Interviewer: How does a binder cover a surface where oily side chains sit beside charged ones? That is the problem at this site on a GAF domain-containing protein.

The target: MMHDYQAMIDQLRESLNVDFIGLAMPSDLILQTDIHWRYVSGETNERYKKIELKKGKGVAGIVIKTGRDWIELDIESSSLQTHLFDFPIIRFEKLTNFIAVPLWKYNKVAAVLLIGNRSKRPFTLTMHEQLKTSIEQGLGAFYRKDVINSVKA

The starting minibinder: EIVTFSASYFSSEAFRSLLSSVFSEIKKENSSLTPKELAREFADRLFKQAKGKEGEDAFIFAGILFLSQQPLYSDEILDAYLEVFDEREQ

In silico complex, binder last:
């Protein structure tokens, strides 16, 4: 089954009312590396296409390495501000906040979904919960391990 | 116990100072730790600091960002740091 990930993230961006969504995927699923932003919505330029990350590098690489949700509600106040060069998606899209979450396939993190705003527009207090609810049944071929982890534990 | 995220605390200068203070204390207490041992001890202290606090993941990511700016940071140091949290959640 082929999935229209572009349509999915366009619809999600509208429903969450955020400035930017990106969906990153590793090209090497075994090593979970060679990570690219495959689909974006609300982008301001095409520079995201030049981003190539290794596992543990950049927003997507760190989320893949940790398998955990990463929330940065104010990048200007965060230590991220001092080394934004290492986080090209933030620089290229001028994000002032983000929430980035892992998505699973074959019991591995196989994608990263990032949402973010610009110009210090804040997230709602419930944005992380709204995102989790929107993807609780998965996104295309990917699923959320939070439900599986609760059962497996 | 479900930990909820507290954005204002984890973005504060007070929280960044806490991370720096914890790291410095470890180095003062035992100046002979290897970089991996230092990273593991840092992770252990952050885990204990997060006990009963919202945003345990926020502690983890803040610690990663802090460690990434330290001398001798490497992928192996990050692995050692993360192993502590994985072990403790087992």
């Amino acid at each position: 089954m082929m999935h229209d990930y572009q349509a999915m993230i366009d619809q999600l961006r509208e429903s969450l009312n955020v400035d930017f969504i990106g969906l990153a995927m590793p090209s090497d699923l075994i090593l979970q590396t060679d990570i690219h932003w495959r689909y974006v919505s609300g982008e301001t330029n095409e520079r995201y296409k030049k981003i190539e990350l290794k596992k543990g590098k950049g927003v997507a690489g760190i989320v893949i390495k940790t398998g955990r949700d990463w929330i940065e509600l104010d990048i200007e106040s965060s230590s991220l501000q001092t080394h934004l060069f290492d986080f090209p998606i933030i620089r290229f899209e001028k994000l002032t906040n983000f929430i980035a979450v892992p998505l699973w396939k074959y019991n591995k993190v196989a994608a990263v979904l990032l949402i973010g705003n610009r110009s210090k527009r804040p997230f709602t207090l419930t944005m992380h919960e709204q995102l989790k609810t929107s993807i609780e049944q998965g996104l295309g071929a990917f699923y959320r391990k939070d439900v599986i982890n609760s059962v497996k534990a | 116990e479900i930990v909820t995220f507290s954005a204002s605390y984890f973005s504060s200068e007070a929280f960044r100072s806490l991370l720096s203070s914890v790291f410095s204390e470890i180095k003062k207490e035992n100046s002979s730790l290897t970089p991996k041992e230092l990273a593991r001890e840092f992770a252990d202290r952050l885990f204990k600091q997060a006990k009963g606090k919202e945003g345990e993941d926020a502690f983890i990511f803040a610690g990663i960002l802090f460690l990434s700016q330290q001398p001798l940071y490497s992928d192996e140091i990050l692995d050692a740091y993360l192993e502590v949290f994985d072990e403790r959640e087992q």

Designer: Every structure and outcome here is computed, and none is measured. The binder approaches mainly through its fourth and fifth helices, and each variant is compared with the current lead, the best design so far.

Interviewer: Explain what Q69S does to binding. The binder's Gln69, in helix 4, rests against target His83.

Designer: It leaves predicted binding about the same, so the start remains the lead. Serine hardly reaches His83, suggesting that contact contributes little.

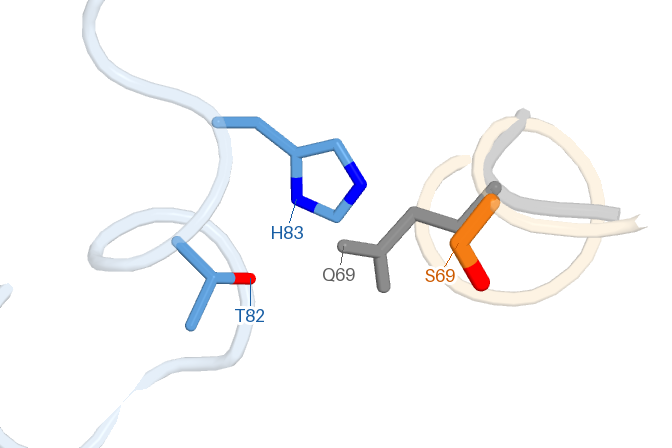
Q69S near target Thr82 and His83, with the old side chain gray, the new one orange and target residues blue. These views use one predicted model apiece and draw its polar contacts as dashes; the discussion ignores those that don't recur across predictions.

Interviewer: What's the outcome of F61I, Q69G and Y81A together? In helix 4, Phe61 contacts target Ile62, Thr66, Arg68, Asp69 and Trp70, and Gln69 meets target His83. Tyr81, in helix 5, has no steady partner.

Designer: A large predicted reduction, with no reliable bound arrangement. Losing the broad aromatic ring at 61 may matter, but the three mutations cannot be separated here.

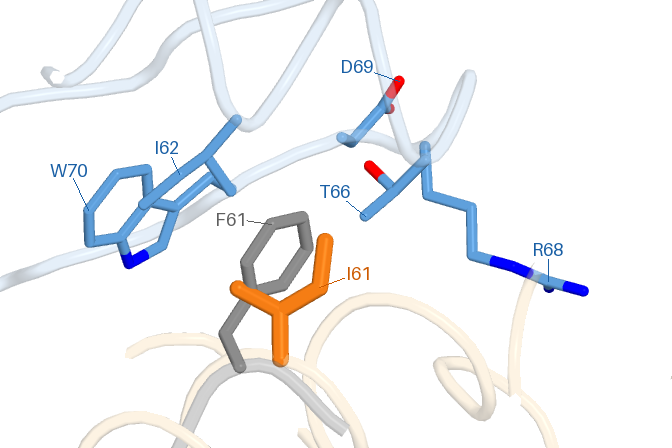
F61I with target Ile62, Thr66, Arg68, Asp69 and Trp70.

Interviewer: Is binding gained or reduced with F5Q, A7L and L82F? In helix 1, Phe5 makes no lasting target contact and Ala7 touches target Leu73. Leu82, in helix 5, lies against target Lys65 and Thr66.

Designer: Greatly reduced, in the prediction. The binder finds no convincing placement. Larger side chains might crowd the interface, or losing Phe5 might loosen the fold.

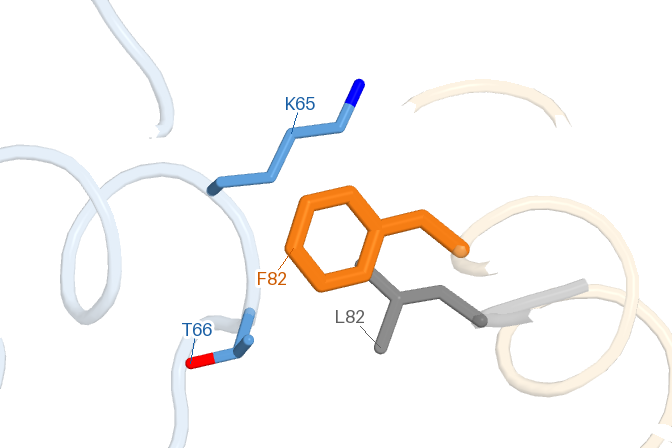
L82F beside target Lys65 and Thr66.

Interviewer: Explain what Q69G does alone, removing the side chain that meets target His83.

Designer: It enhances predicted binding and becomes the current lead. Glycine only grazes His83, as serine does, so the contacts don't explain its advantage. It is, though, an unlikely cause of the earlier triple's failure.

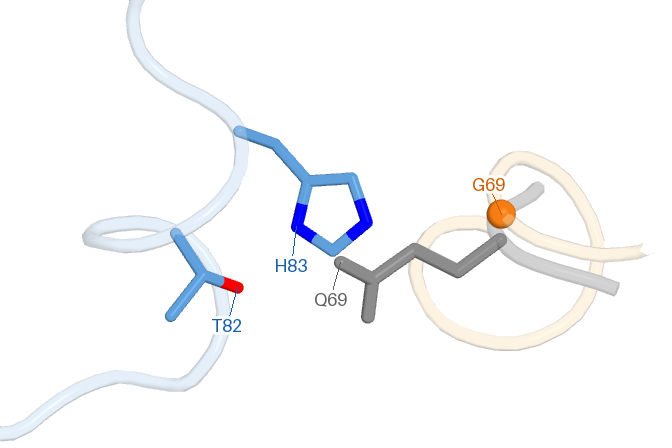
Q69G near target Thr82 and His83.

Interviewer: What comes of A58I, L82I and D86N? Ala58, in helix 4, has no steady target contact, and Leu82 meets target Lys65 and Thr66. The binder's Asp86, in helix 5, starts out paired with target Arg68 but now only brushes it.

Designer: A predicted improvement, and all three carry forward. Ile58 still lacks a partner, Ile82 keeps the same neighbors, and Asn86 barely reaches Arg68. The binder's Lys53 even approaches that arginine, a like charge. These contacts neither explain the gain nor single out a mutation.

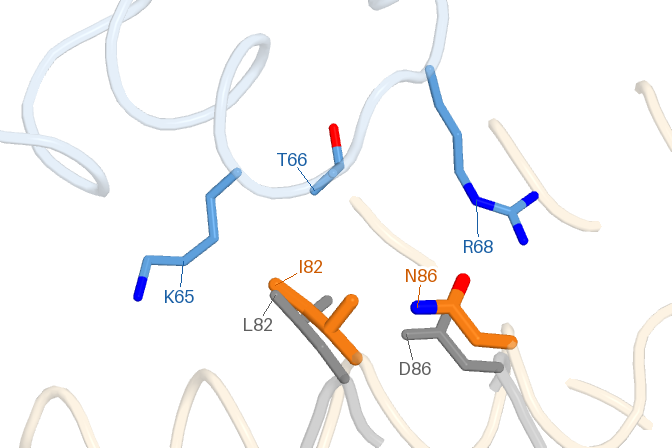
L82I and D86N with target Lys65, Thr66 and Arg68.

Interviewer: Is binding gained or reduced with L78K? Leu78, in helix 5, leans on target Lys65.

Designer: The model has it reduced. Lys78 hydrogen-bonds to the backbone of target Gly56, and binder Leu65 picks up target Ser79, but the packing against Lys65 goes. Leucine probably suits that lysine's hydrocarbon stem better than another positive side chain does.

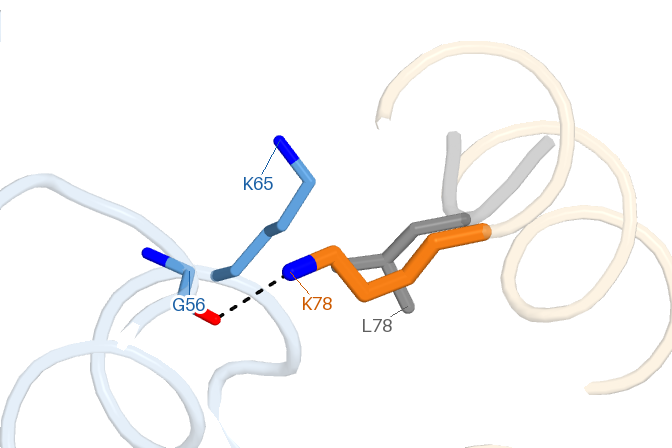
L78K with target Gly56 and Lys65.

Interviewer: Explain the effect of D57L. Asp57, in helix 4, lies against target Arg68 and forms a salt bridge with it.

Designer: It severely impairs predicted binding, leaving no dependable model of the complex. Leucine is similar in size but cannot balance arginine's charge, so this salt bridge is probably an anchor.

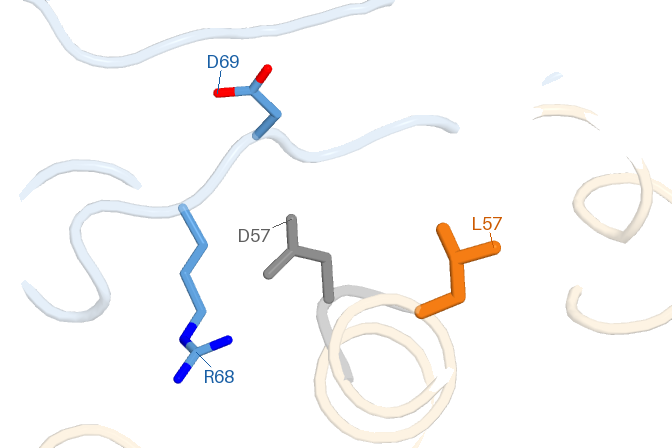
D57L, overlaid on the earlier design's pose, with target Arg68 and Asp69.

Interviewer: What's the outcome of L65Q, S68E and F85L? In helix 4, Leu65 sits against target Trp70, Leu80 and Phe87, while Ser68 skims target His83. Phe85, in helix 5, just reaches target Arg68.

Designer: A steep predicted drop, and the binder's placement becomes uncertain. Putting polar glutamine against an oily patch is a plausible cause, though either other mutation could contribute.

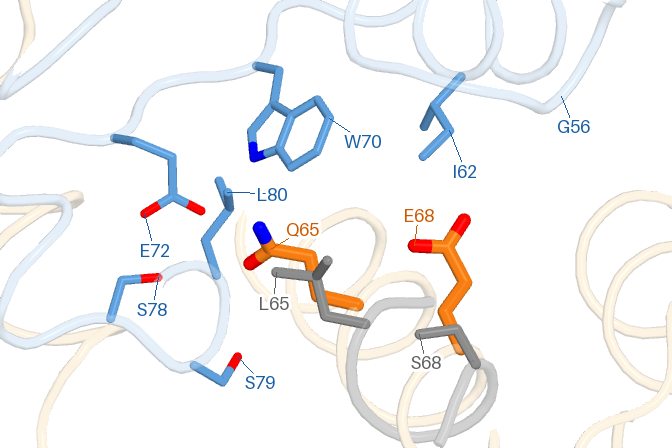
L65Q and S68E, overlaid on the earlier design's pose, with target Gly56, Ile62, Trp70, Glu72, Ser78, Ser79 and Leu80.

Interviewer: Is binding gained or reduced with S68M, at that same serine near target His83?

Designer: Gained, by prediction, and this becomes the current lead. Met68 packs against target His83, Asp86 and Phe87. Its long, flexible, nonpolar chain apparently fills space that serine leaves empty. Binder Leu65 also reaches target Ser79, and binder Asp75 pairs with target Lys57.

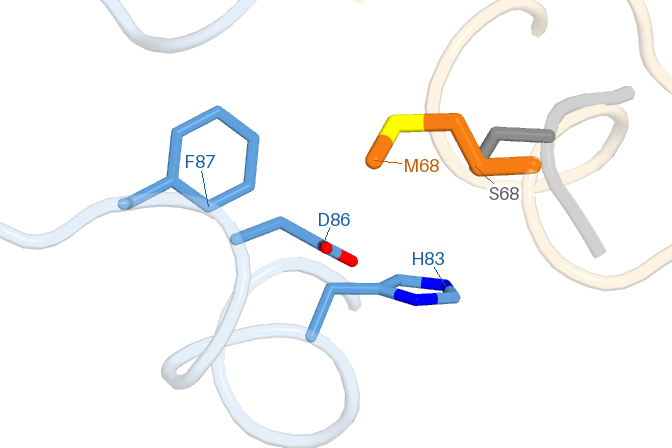
S68M with target His83, Asp86 and Phe87.

Interviewer: Explain what E89D does. Glu89, in helix 5, forms a salt bridge with target Arg68.

Designer: Predicted binding is essentially unchanged, and the lead stands. Aspartate keeps the bridge, so either length of acid seems to serve.

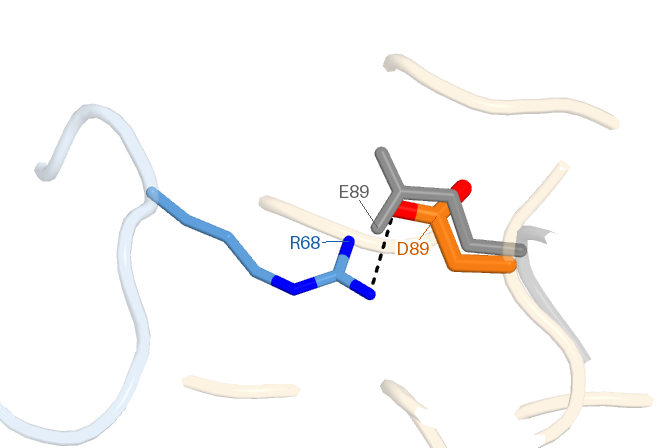
E89D beside target Arg68.

Interviewer: What follows from R16N, M68Q and F85L? Arg16, in helix 2, grazes target Ser79. Met68 covers target His83, Asp86 and Phe87, and Phe85 makes a backbone hydrogen bond to target Arg68.

Designer: A large predicted reduction. Asn16 still grazes Ser79, and Leu85 packs against Arg68 without that bond. Gln68 only skims target Gly56, Ile62, His83 and Phe87. Binder Ile60 and Asp79 lose their packing on target Thr66 and Lys65, while binder Lys53 leaves Arg68. Losing methionine's fit may explain the drop, but F85L features in both this setback and an earlier one, and is never tested alone.

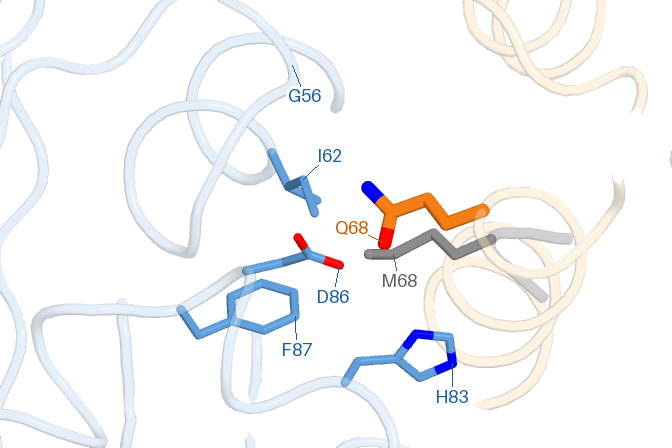
M68Q with target Gly56, Ile62, His83, Asp86 and Phe87.

Interviewer: Is binding gained or reduced with D79N? Asp79, in helix 5, touches target Lys65 and pairs with its charge.

Designer: Neither, in the model, so aspartate stays. Asn79 hydrogen-bonds to the lysine, which suggests a neutral polar partner suffices. Binder Leu65 loses target Ser79, and binder Asn86 loses a hydrogen bond the lead makes to target Arg68, without evident cost.

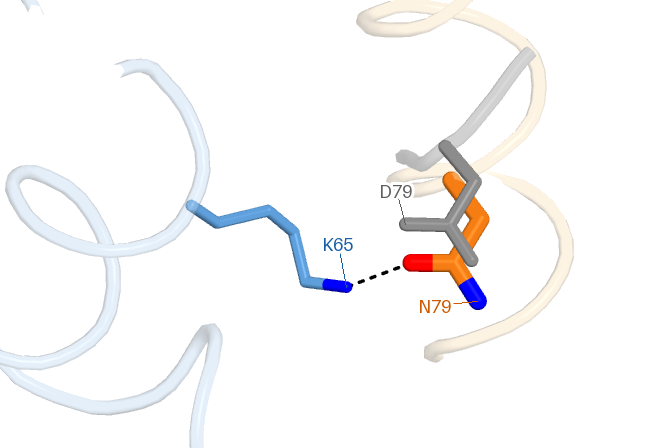
D79N beside target Lys65.

Interviewer: Explain the effect of A7E, E13K and R16E. Ala7 and helix 2's Glu13 have no steady target contact in the current lead, and Arg16 brushes target Ser79.

Designer: They leave predicted binding about level and aren't kept. Lys13 grazes target Ser77, neither new glutamate finds a partner, and binder Leu65 loses Ser79. These positions are probably too peripheral for charge to count.

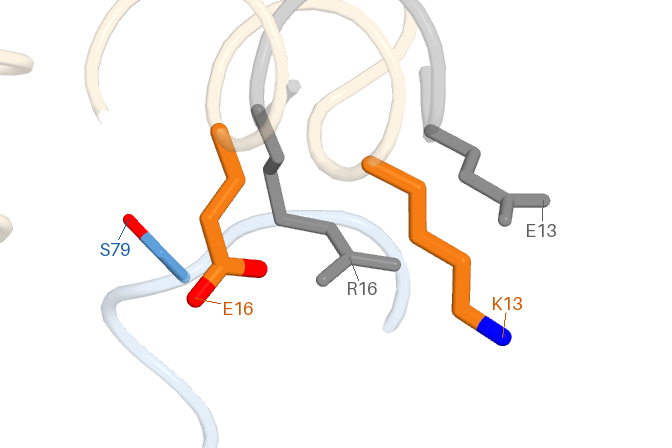
R16E and E13K, with target Ser79.

Interviewer: What's the outcome when S12P joins E13K and R16E instead? Ser12 sits in a loop without a regular target partner.

Designer: No meaningful predicted shift, so the lead holds. Pro12 rests on target Ser77, Lys13 has no steady contact, and Glu16 skims target Ser79, which binder Leu65 again loses. An extra contact at the rim need not bring a gain.

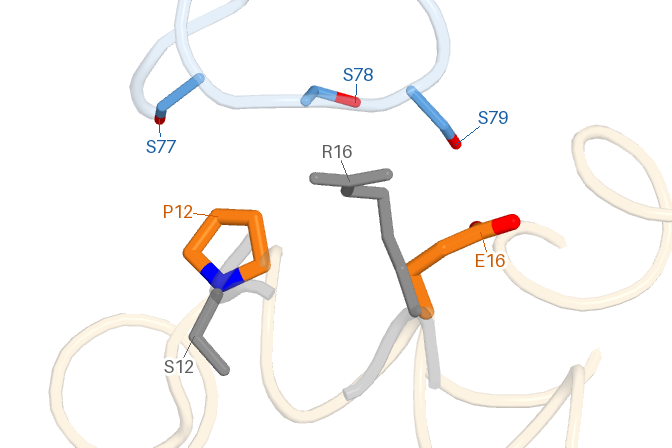
R16E and S12P with target Ser77, Ser78 and Ser79.

Interviewer: Is binding gained or reduced with F61H? Phe61 still spans target Ile62, Thr66, Arg68, Asp69 and Trp70.

Designer: Neither, as predicted, and phenylalanine stays. His61 packs against Thr66, Arg68 and Trp70 and hydrogen-bonds to Thr66. A flat ring with that added bond may offset the contacts lost here and elsewhere: binder Leu78 with target Gly56, Asp79's packing on target Lys65, and Asn86's bond to target Arg68.

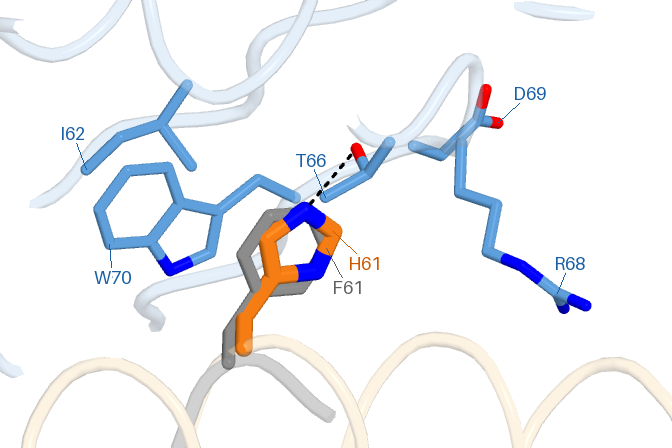
F61H with target Ile62, Thr66, Arg68, Asp69 and Trp70.

Interviewer: Explain what L18E does. Leu18, in helix 2, has no steady target contact.

Designer: It leaves computed binding much the same and isn't adopted. Binder Asp79 loses its packing on target Lys65, but Glu18 stays clear of the target, probably explaining the indifference.

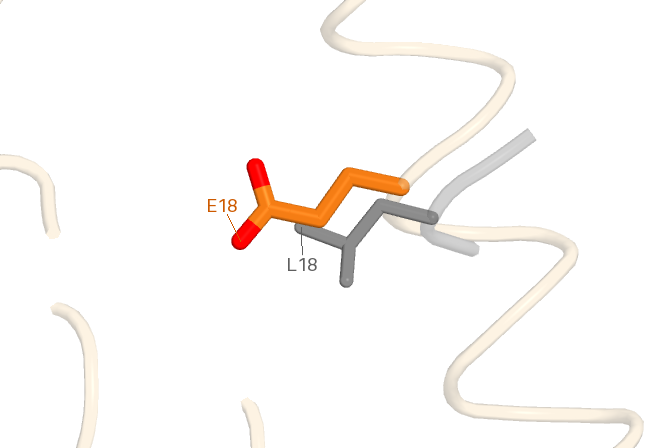
L18E, with no target residue close enough to draw.

Interviewer: Which design is best overall?

Designer: The one carrying A58I, S68M, Q69G, L82I and D86N. Its interface is confidently modelled, and its predicted binding is far better than the start's.

Its sequence: EIVTFSASYFSSEAFRSLLSSVFSEIKKENSSLTPKELAREFADRLFKQAKGKEGEDIFIFAGILFLMGQPLYSDEILDAYIEVFNEREQ

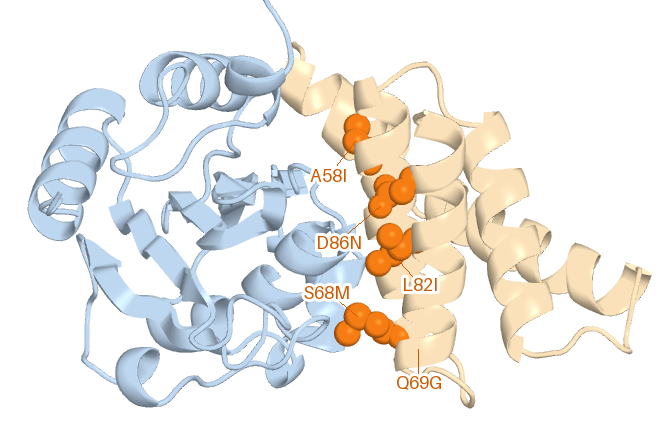
The final complex, with the target pale blue, the binder pale orange and the changed side chains as orange spheres.

Interviewer: What does this target want from a binder?

Designer: The predictions favor nonpolar packing flanked by acids. On helix 4, that means a ring at 61 against target Trp70, leucine at 65 against target Trp70, Leu80 and Phe87, and methionine at 68 reaching target His83 and Phe87. Glycine is preferred at 69, for unclear reasons. Target Arg68 is served by Asp57 and either acid at 89. Target Lys65 suits aliphatic side chains at 78 and 82, with an acid or amide at 79.

The predictions argue against replacing Asp57 with leucine or putting lysine at 78. They also caution against polar replacements at 65 and 68, isoleucine at 61, phenylalanine at 82 and leucine at 85, though that evidence comes only from combined mutations.